# Reading a nanobody interface on an LprI-like domain

The surface this nanobody covers combines helices bearing methionine, valine and leucine side chains with two loops, one small and polar, the other rich in glycine and threonine. It belongs to a lysozyme inhibitor LprI-like N-terminal domain-containing protein from Pseudomonadota.

Target sequence: MKRFLLTALVAACSPLSVFASDCMDTASTQGEMNKCAHQLYKAADKQLNDTYHSVTTRLGDDAQIKKKLVAAQRNWVAFRDAECDFVAFQTAGGTVEPMVKLLCLEKVTTKRAAELQDYLDCQEGDTSCPLPPAK

Starting nanobody: QVQLQESGGGLVQAGGSLRLSCAASGSTSSLVMMGWYRQAPGKQRELVAVIVLIFTIYADSVKGRFTISRDNAKNTVYLQMDSLRPEDTAVYYCNARDFYDLDLAYWGQGTQVTVSS

Computed backbone of the complex, before any changes:
């Protein structure tokens, strides 16, 4: 029963990205669009860092599994940077390039945050979940 | 020069669907960003949805209800509007921007969407 209340509370807490998406509504210049894309990425980066912290907290004092998480996240950072260099490569020479790179970074980062959130949201009794149940 | 022609607007009941089309003609090879804005009476024009390359950006008020897509062979962008609400009533404008200068923006004439309760 108490775990169900915590689950409901988590579901109620997260319109974190709403503020950043509104900036594009008023962006009419290249500079404003680039600034807005940067804000979207920064919001996604914060969401990932907060979720990652929650994952590390859930793992408690288990140093071996934390080492595996750190390795996975480091490889993901390398993937993110290489992927977005690849995605933005064809935009070289266009004023769109900074915005495309930032939109790529935001998209890949948002996806990673969602993957880590799925680990936090594992149902009790799911033996495929890499995380222990919430305390 | 680039010309944008919208179509597909009209009257629909709440909960209904419409599909808008915007065809670009003229010097279209440098268009990198295309999308839709809307303006309701007495309000400022606001973003609805935009495509830049493989990325899509939606206004929060339309996420999960509207879908933007692009057919590069036809130089056409589409807006599929599902679960329409009276507050979606507006003139919808197609917009396109240049790869070399995003400040170079082209606009269509607009198409009316009216959602009755």

Every structure and every verdict on binding here is computed, not measured. Numbering runs sequentially along each chain, without an antibody scheme. Each candidate is built on the best design so far and compared with it.

## I57→E

Binder I57, in CDR2, packs against target M24 and L103. With I57→E, the binder is predicted to bind less tightly. No reliable pose emerges, so the new contacts are unknown, but burying a carboxylate against these nonpolar side chains is probably costly.

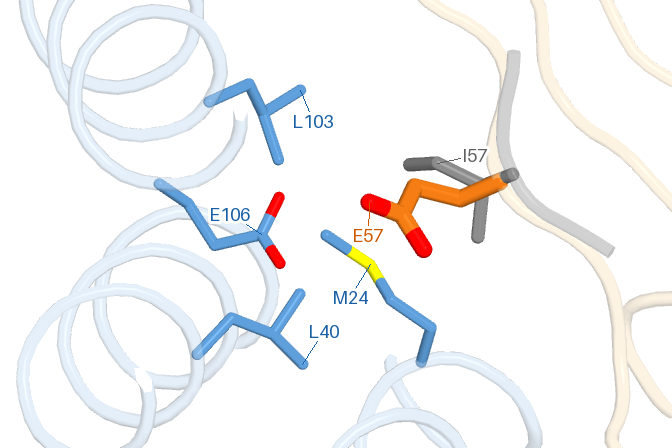
I57→E near target M24 and L103, with the old side chain gray, the new one orange and target residues blue. Here and below, any dashes link polar atoms that lie close in one sampled model; the text counts only contacts that most of the models share.

## I57→K and Y100→L

The same isoleucine becomes lysine, while CDR3's Y100, whose backbone hydrogen-bonds to target T95, becomes leucine. The pair is a predicted step back, with an uncertain pose. A positive charge may suit the patch at 57 no better than a negative one, though Y100→L could contribute.

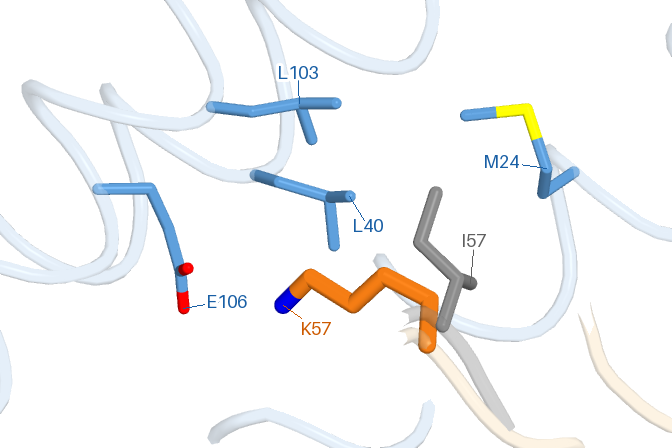
I57→K overlaid on the earlier pose, near target M24 and L103.

## D101→Y and L102→Y

In CDR3, D101 only grazes target T95, while L102 packs against Q30 and V96 and bonds to T95 through its backbone. The computed effect on binding is negative. The model cannot place this binder confidently; two added rings may crowd the target's loop.

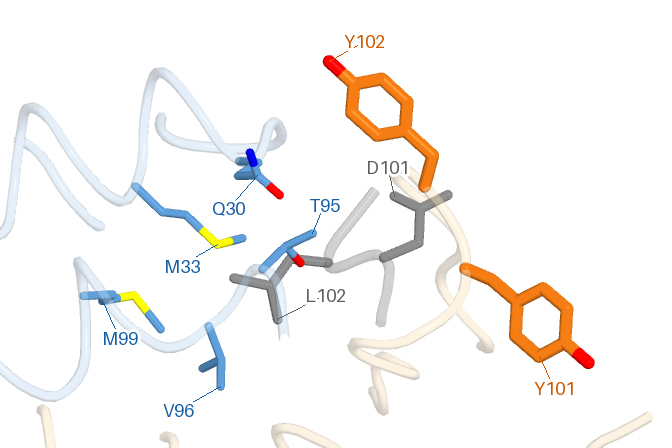
D101→Y and L102→Y overlaid on the earlier pose, near target Q30, T95 and V96.

## Y100→S and D103→N

Binder Y100 has its backbone bond to target T95, and D103 rests on T29 and hydrogen-bonds to the backbone of Q30. If both are replaced, binding is expected to weaken. The pose is doubtful. Asparagine is generally a weaker acceptor than aspartate, but the lost tyrosine ring could matter as much.

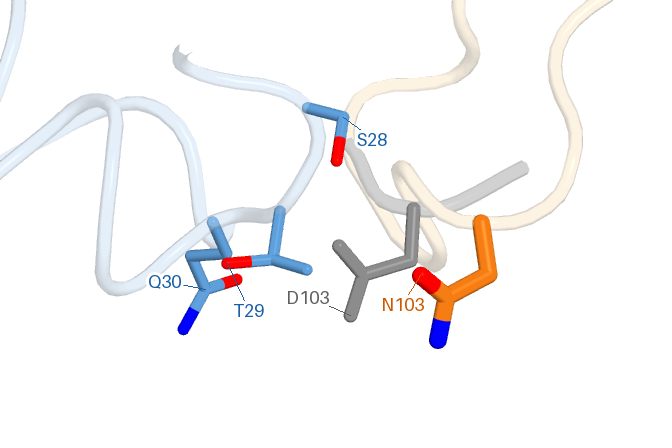
D103→N overlaid on the earlier pose, near target T29 and Q30.

## V32→W and D103→S

CDR1's V32 packs against target V96, and D103 holds onto T29 and Q30. With these substitutions, the modelled binder binds less tightly and has no dependable pose. Tryptophan may be too large here, or serine too short to reach the target backbone.

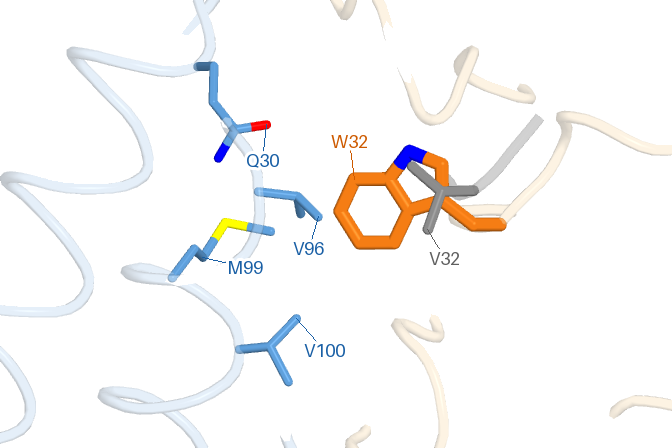
V32→W near target Q30, V96 and M99.

## I54→V and F99→I

CDR2's I54 brushes target V87 and K107. CDR3's F99 lies against T91, G94 and V96 and shares a backbone hydrogen bond with T95. This candidate is a predicted regression, again without a trustworthy pose. Branched isoleucine may cover a glycine-rich loop less well than a flat ring, although its effect is not isolated.

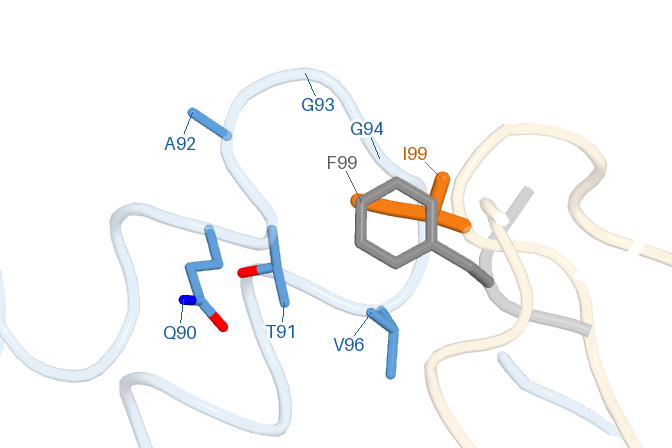
F99→I near target T91, G94 and V96.

## L102→Q and D103→S

These CDR3 neighbours together contact target T29, Q30, T95 and V96. Their replacement has a negative predicted effect and leaves the pose unresolved. Every candidate that replaces D103 has done worse, but always alongside another substitution, so the case against changing it is circumstantial.

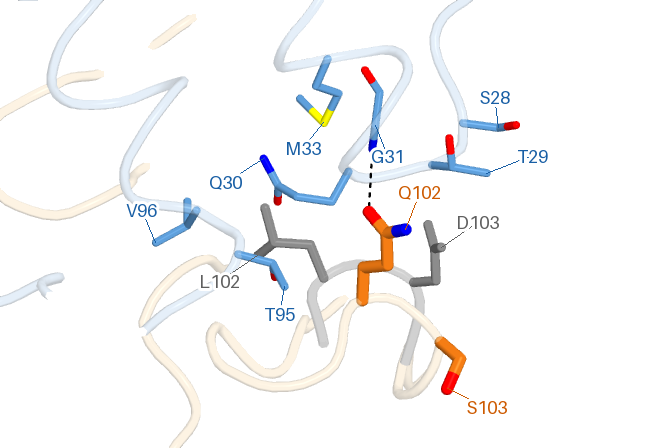
L102→Q and D103→S near target T29, Q30, T95 and V96.

## I57→V and Y100→F

Binder I57, against target M24 and L103, loses a carbon, and Y100, bonded to T95, loses its hydroxyl. If both are introduced, binding is expected to stay about the same. V57 keeps the isoleucine's partners, while F100 only skims target G93 and T95. Neither removed group seems essential, and the starting design stays in place.

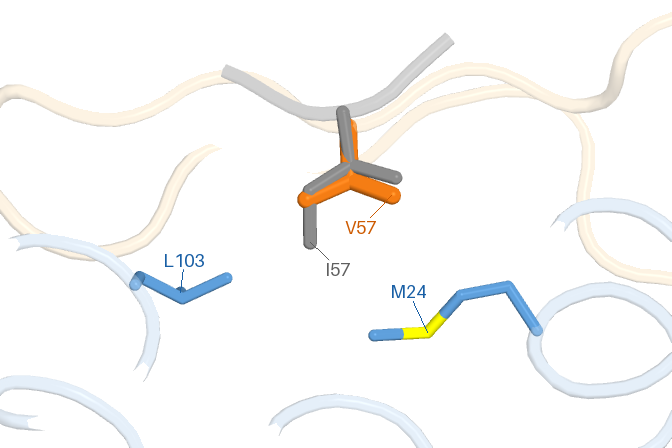
I57→V near target M24 and L103.

## I57→F

Here an aromatic ring replaces the isoleucine that meets target M24 and L103. With I57→F, the binder is predicted to hold the target less tightly. There is no reliable pose to explain why, but being hydrophobic is evidently not enough at this position.

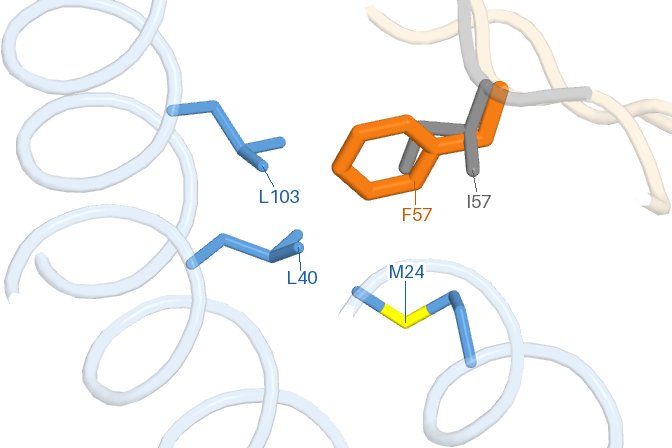
I57→F near target M24, L40 and L103.

## V32→F and I54→V

Binder V32 touches target V96, and I54 lies at the fringe of V87 and K107. The prediction is a setback relative to the best design so far, with an uncertain pose. Both aromatic replacements of V32 fare poorly, suggesting limited room, but both candidates carrying I54→V do too.

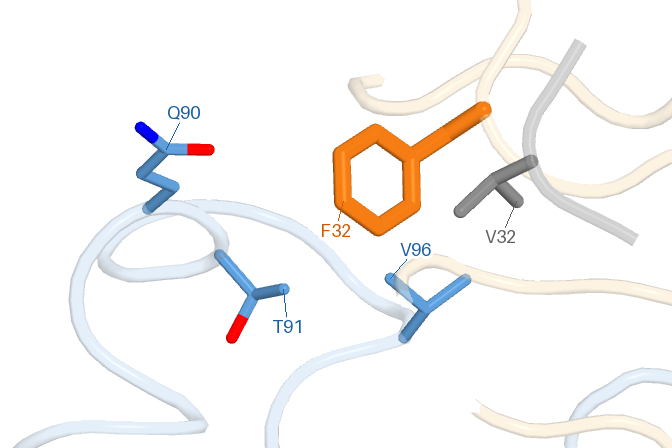
V32→F near target Q90, T91 and V96.

## M33→I

The binder's M33, in CDR1, packs against the target's own M33. The computed effect of M33→I is negative, and the complex is not confidently modelled. Isoleucine branches right beside the backbone, which may give it the wrong shape for this spot.

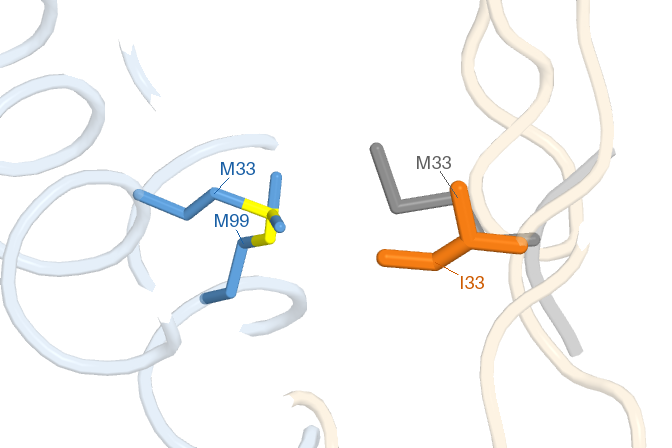
Binder M33→I near target M33 and M99.

## F99→W and L102→G

Binder F99 covers target T91, G94 and V96, while L102 leans on Q30 and V96. If both substitutions are introduced, binding is expected to improve greatly, and this becomes the best design so far.

W99 packs against target T91 and G94. G102 gives up the leucine's packing but keeps its backbone bond to T95, and binder Y100 gains a backbone-to-backbone bond with that same threonine. Plausibly the broader ring suits the exposed backbone of the target loop, while glycine lets CDR3 settle closer. Neither substitution can take the credit alone.

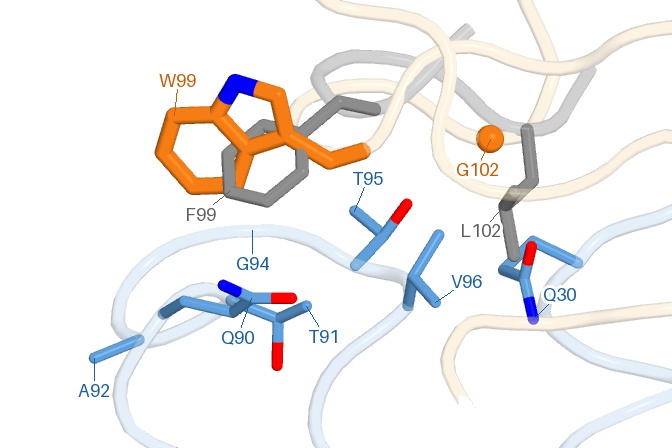
F99→W and L102→G near target Q30, T91, G94 and T95.

## W99→R and A105→P

Binder W99 rests on target T91 and G94; A105, in CDR3, has no lasting target contact. With this pair, the binder is predicted to bind less tightly.

R99 hydrogen-bonds to the backbone of target Q90, but the ring's packing is gone. Binder Y100 loses its packing on G93 and a bond to T95, and binder M33 leaves target M99. A polar contact seems a poor trade for the ring, though P105, still clear of the target, could also distort CDR3.

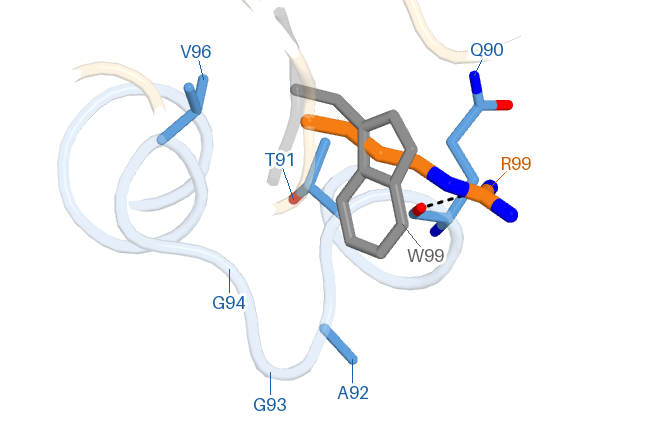
W99→R near target Q90, T91 and G94.

## L53→E and G102→I

CDR2's L53 packs against target Q90 and V100, and G102 bonds to T95 through its backbone. This candidate is a large predicted regression with no credible pose. Glutamate brings charge to a nonpolar contact, and isoleucine restricts a backbone that glycine leaves flexible; either could be responsible.

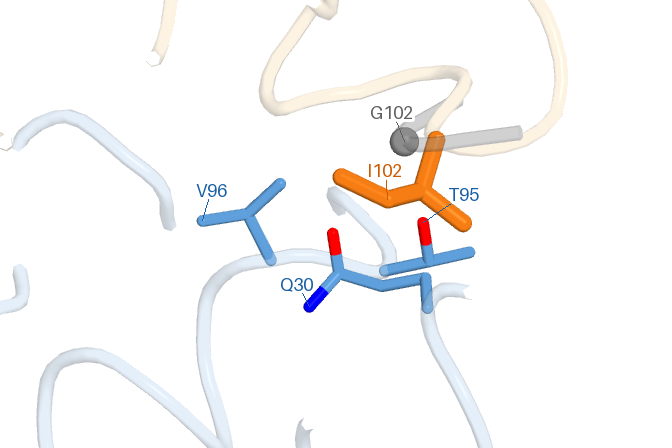
G102→I overlaid on the earlier pose, near target Q30, T95 and V96.

## I57→W

Binder I57 still sits against target M24 and L103. The predicted effect of I57→W is positive, and it is carried forward with W99 and G102.

W57 packs against target M24 and D25 instead, and binder W99 gains a backbone-to-backbone bond with V96. Binder V32 and V52 lose their contacts with target V96 and M99, respectively. The long indole may suit the edge of the patch, but the contacts do not explain why it helps when phenylalanine, tried on the starting design, does not.

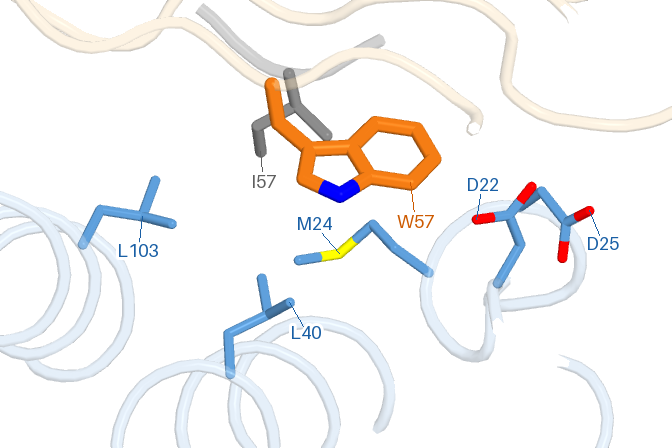
I57→W near target M24, D25 and L103.

## V50→L and G102→V

CDR2's V50 just reaches target M99, and G102 keeps its backbone bond to T95. If both are enlarged, binding is expected to weaken sharply, and no reliable pose remains. As with isoleucine, a residue branched near the backbone at 102 accompanies a large loss. That suggests glycine matters, although V50→L may also crowd the interface.

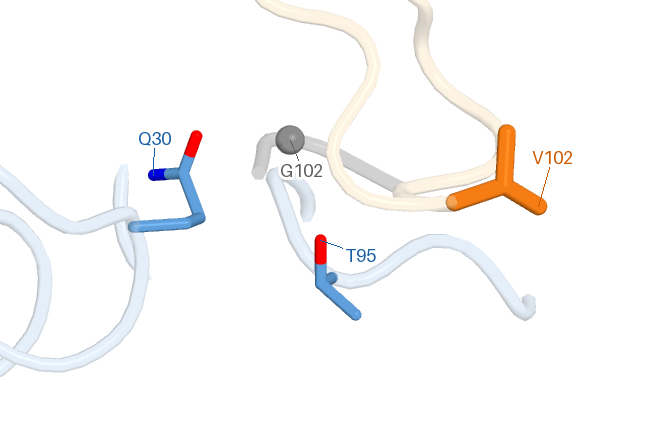
G102→V overlaid on the earlier pose, near target Q30 and T95.

## M33→L and A59→H

Binder M33 now packs against target M33, V96 and M99, while CDR2's A59 scarcely reaches D25. With both substitutions, the binder is predicted to bind more tightly, making this the best design so far.

L33 keeps the methionine's partners; unlike isoleucine, it branches away from the backbone. H59 packs against target D25 and hydrogen-bonds to it. Binder Y37 gains a bond to the backbone of A27, and R97 packs against T29. L47 shifts from target D25 to M24, W57 leaves D25, and binder E46 no longer sits near that like charge. Giving the aspartate a polar partner is a plausible benefit, but the two substitutions are not separated.

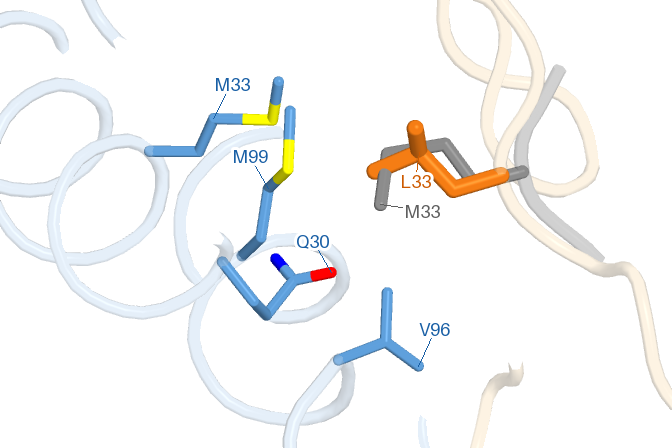
Binder M33→L near target M33, V96 and M99.

## W57→I and H59→A

Binder W57 packs against target M24, and H59 bonds to D25; both return to their starting residues. The result is a predicted step down, so both reversions are dropped.

I57 regains target L103, but A59 hardly touches D25. The Y37 bond to target A27 disappears, as does the packing of L47 on M24 and L33 on V96. W57 and H59 together appear to support contacts beyond their own, which L33 does not maintain alone.

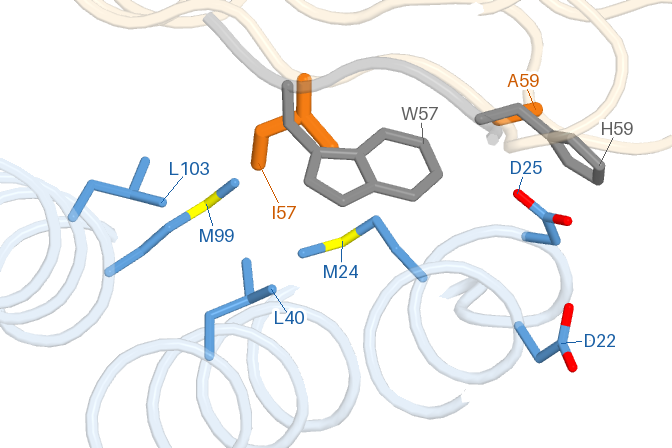
W57→I and H59→A near target M24, D25 and L103.

## The resulting design

The best design overall carries M33→L, I57→W, A59→H, F99→W and L102→G. It is predicted to bind far better than the starting nanobody, and its modelled interface is confident.

Final sequence: QVQLQESGGGLVQAGGSLRLSCAASGSTSSLVLMGWYRQAPGKQRELVAVIVLIFTWYHDSVKGRFTISRDNAKNTVYLQMDSLRPEDTAVYYCNARDWYDGDLAYWGQGTQVTVSS

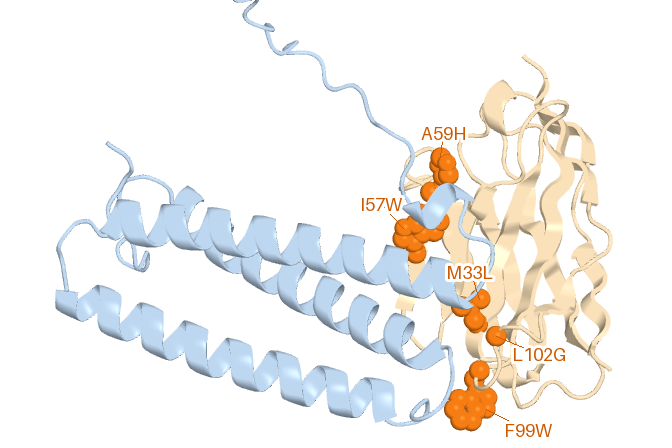
The final complex, with the target pale blue, the binder pale orange and the side chains that differ from the start as orange spheres.

## What this target wants

Along the target loop from T91 to V96, the predictions favor flat rings and backbone hydrogen bonds. Binder W99 and Y100 cover the glycines and, with G102, bond to T95. Tryptophan at 99 with glycine at 102 gives the largest predicted gain.

On the helices, they favor nonpolar side chains of the right shape. Binder L33 meets target M33, V96 and M99, V50 meets M99, and L53 meets V100. F55, never varied, spans V87, V100, L103, C104 and K107, while W57 and L47 cover M24.

From target D25 to T29, they favor hydrogen-bonding partners: binder H59 for D25, and Y37 and R97 for the backbones of A27 and S28.

The predictions argue against glutamate or phenylalanine at binder position 57 and isoleucine at 33. With less certainty, since these come in pairs, they also discourage charge at 53, lysine at 57, large rings at 32, losing the ring at 99 or 100, replacing D103, and putting valine or isoleucine in place of G102.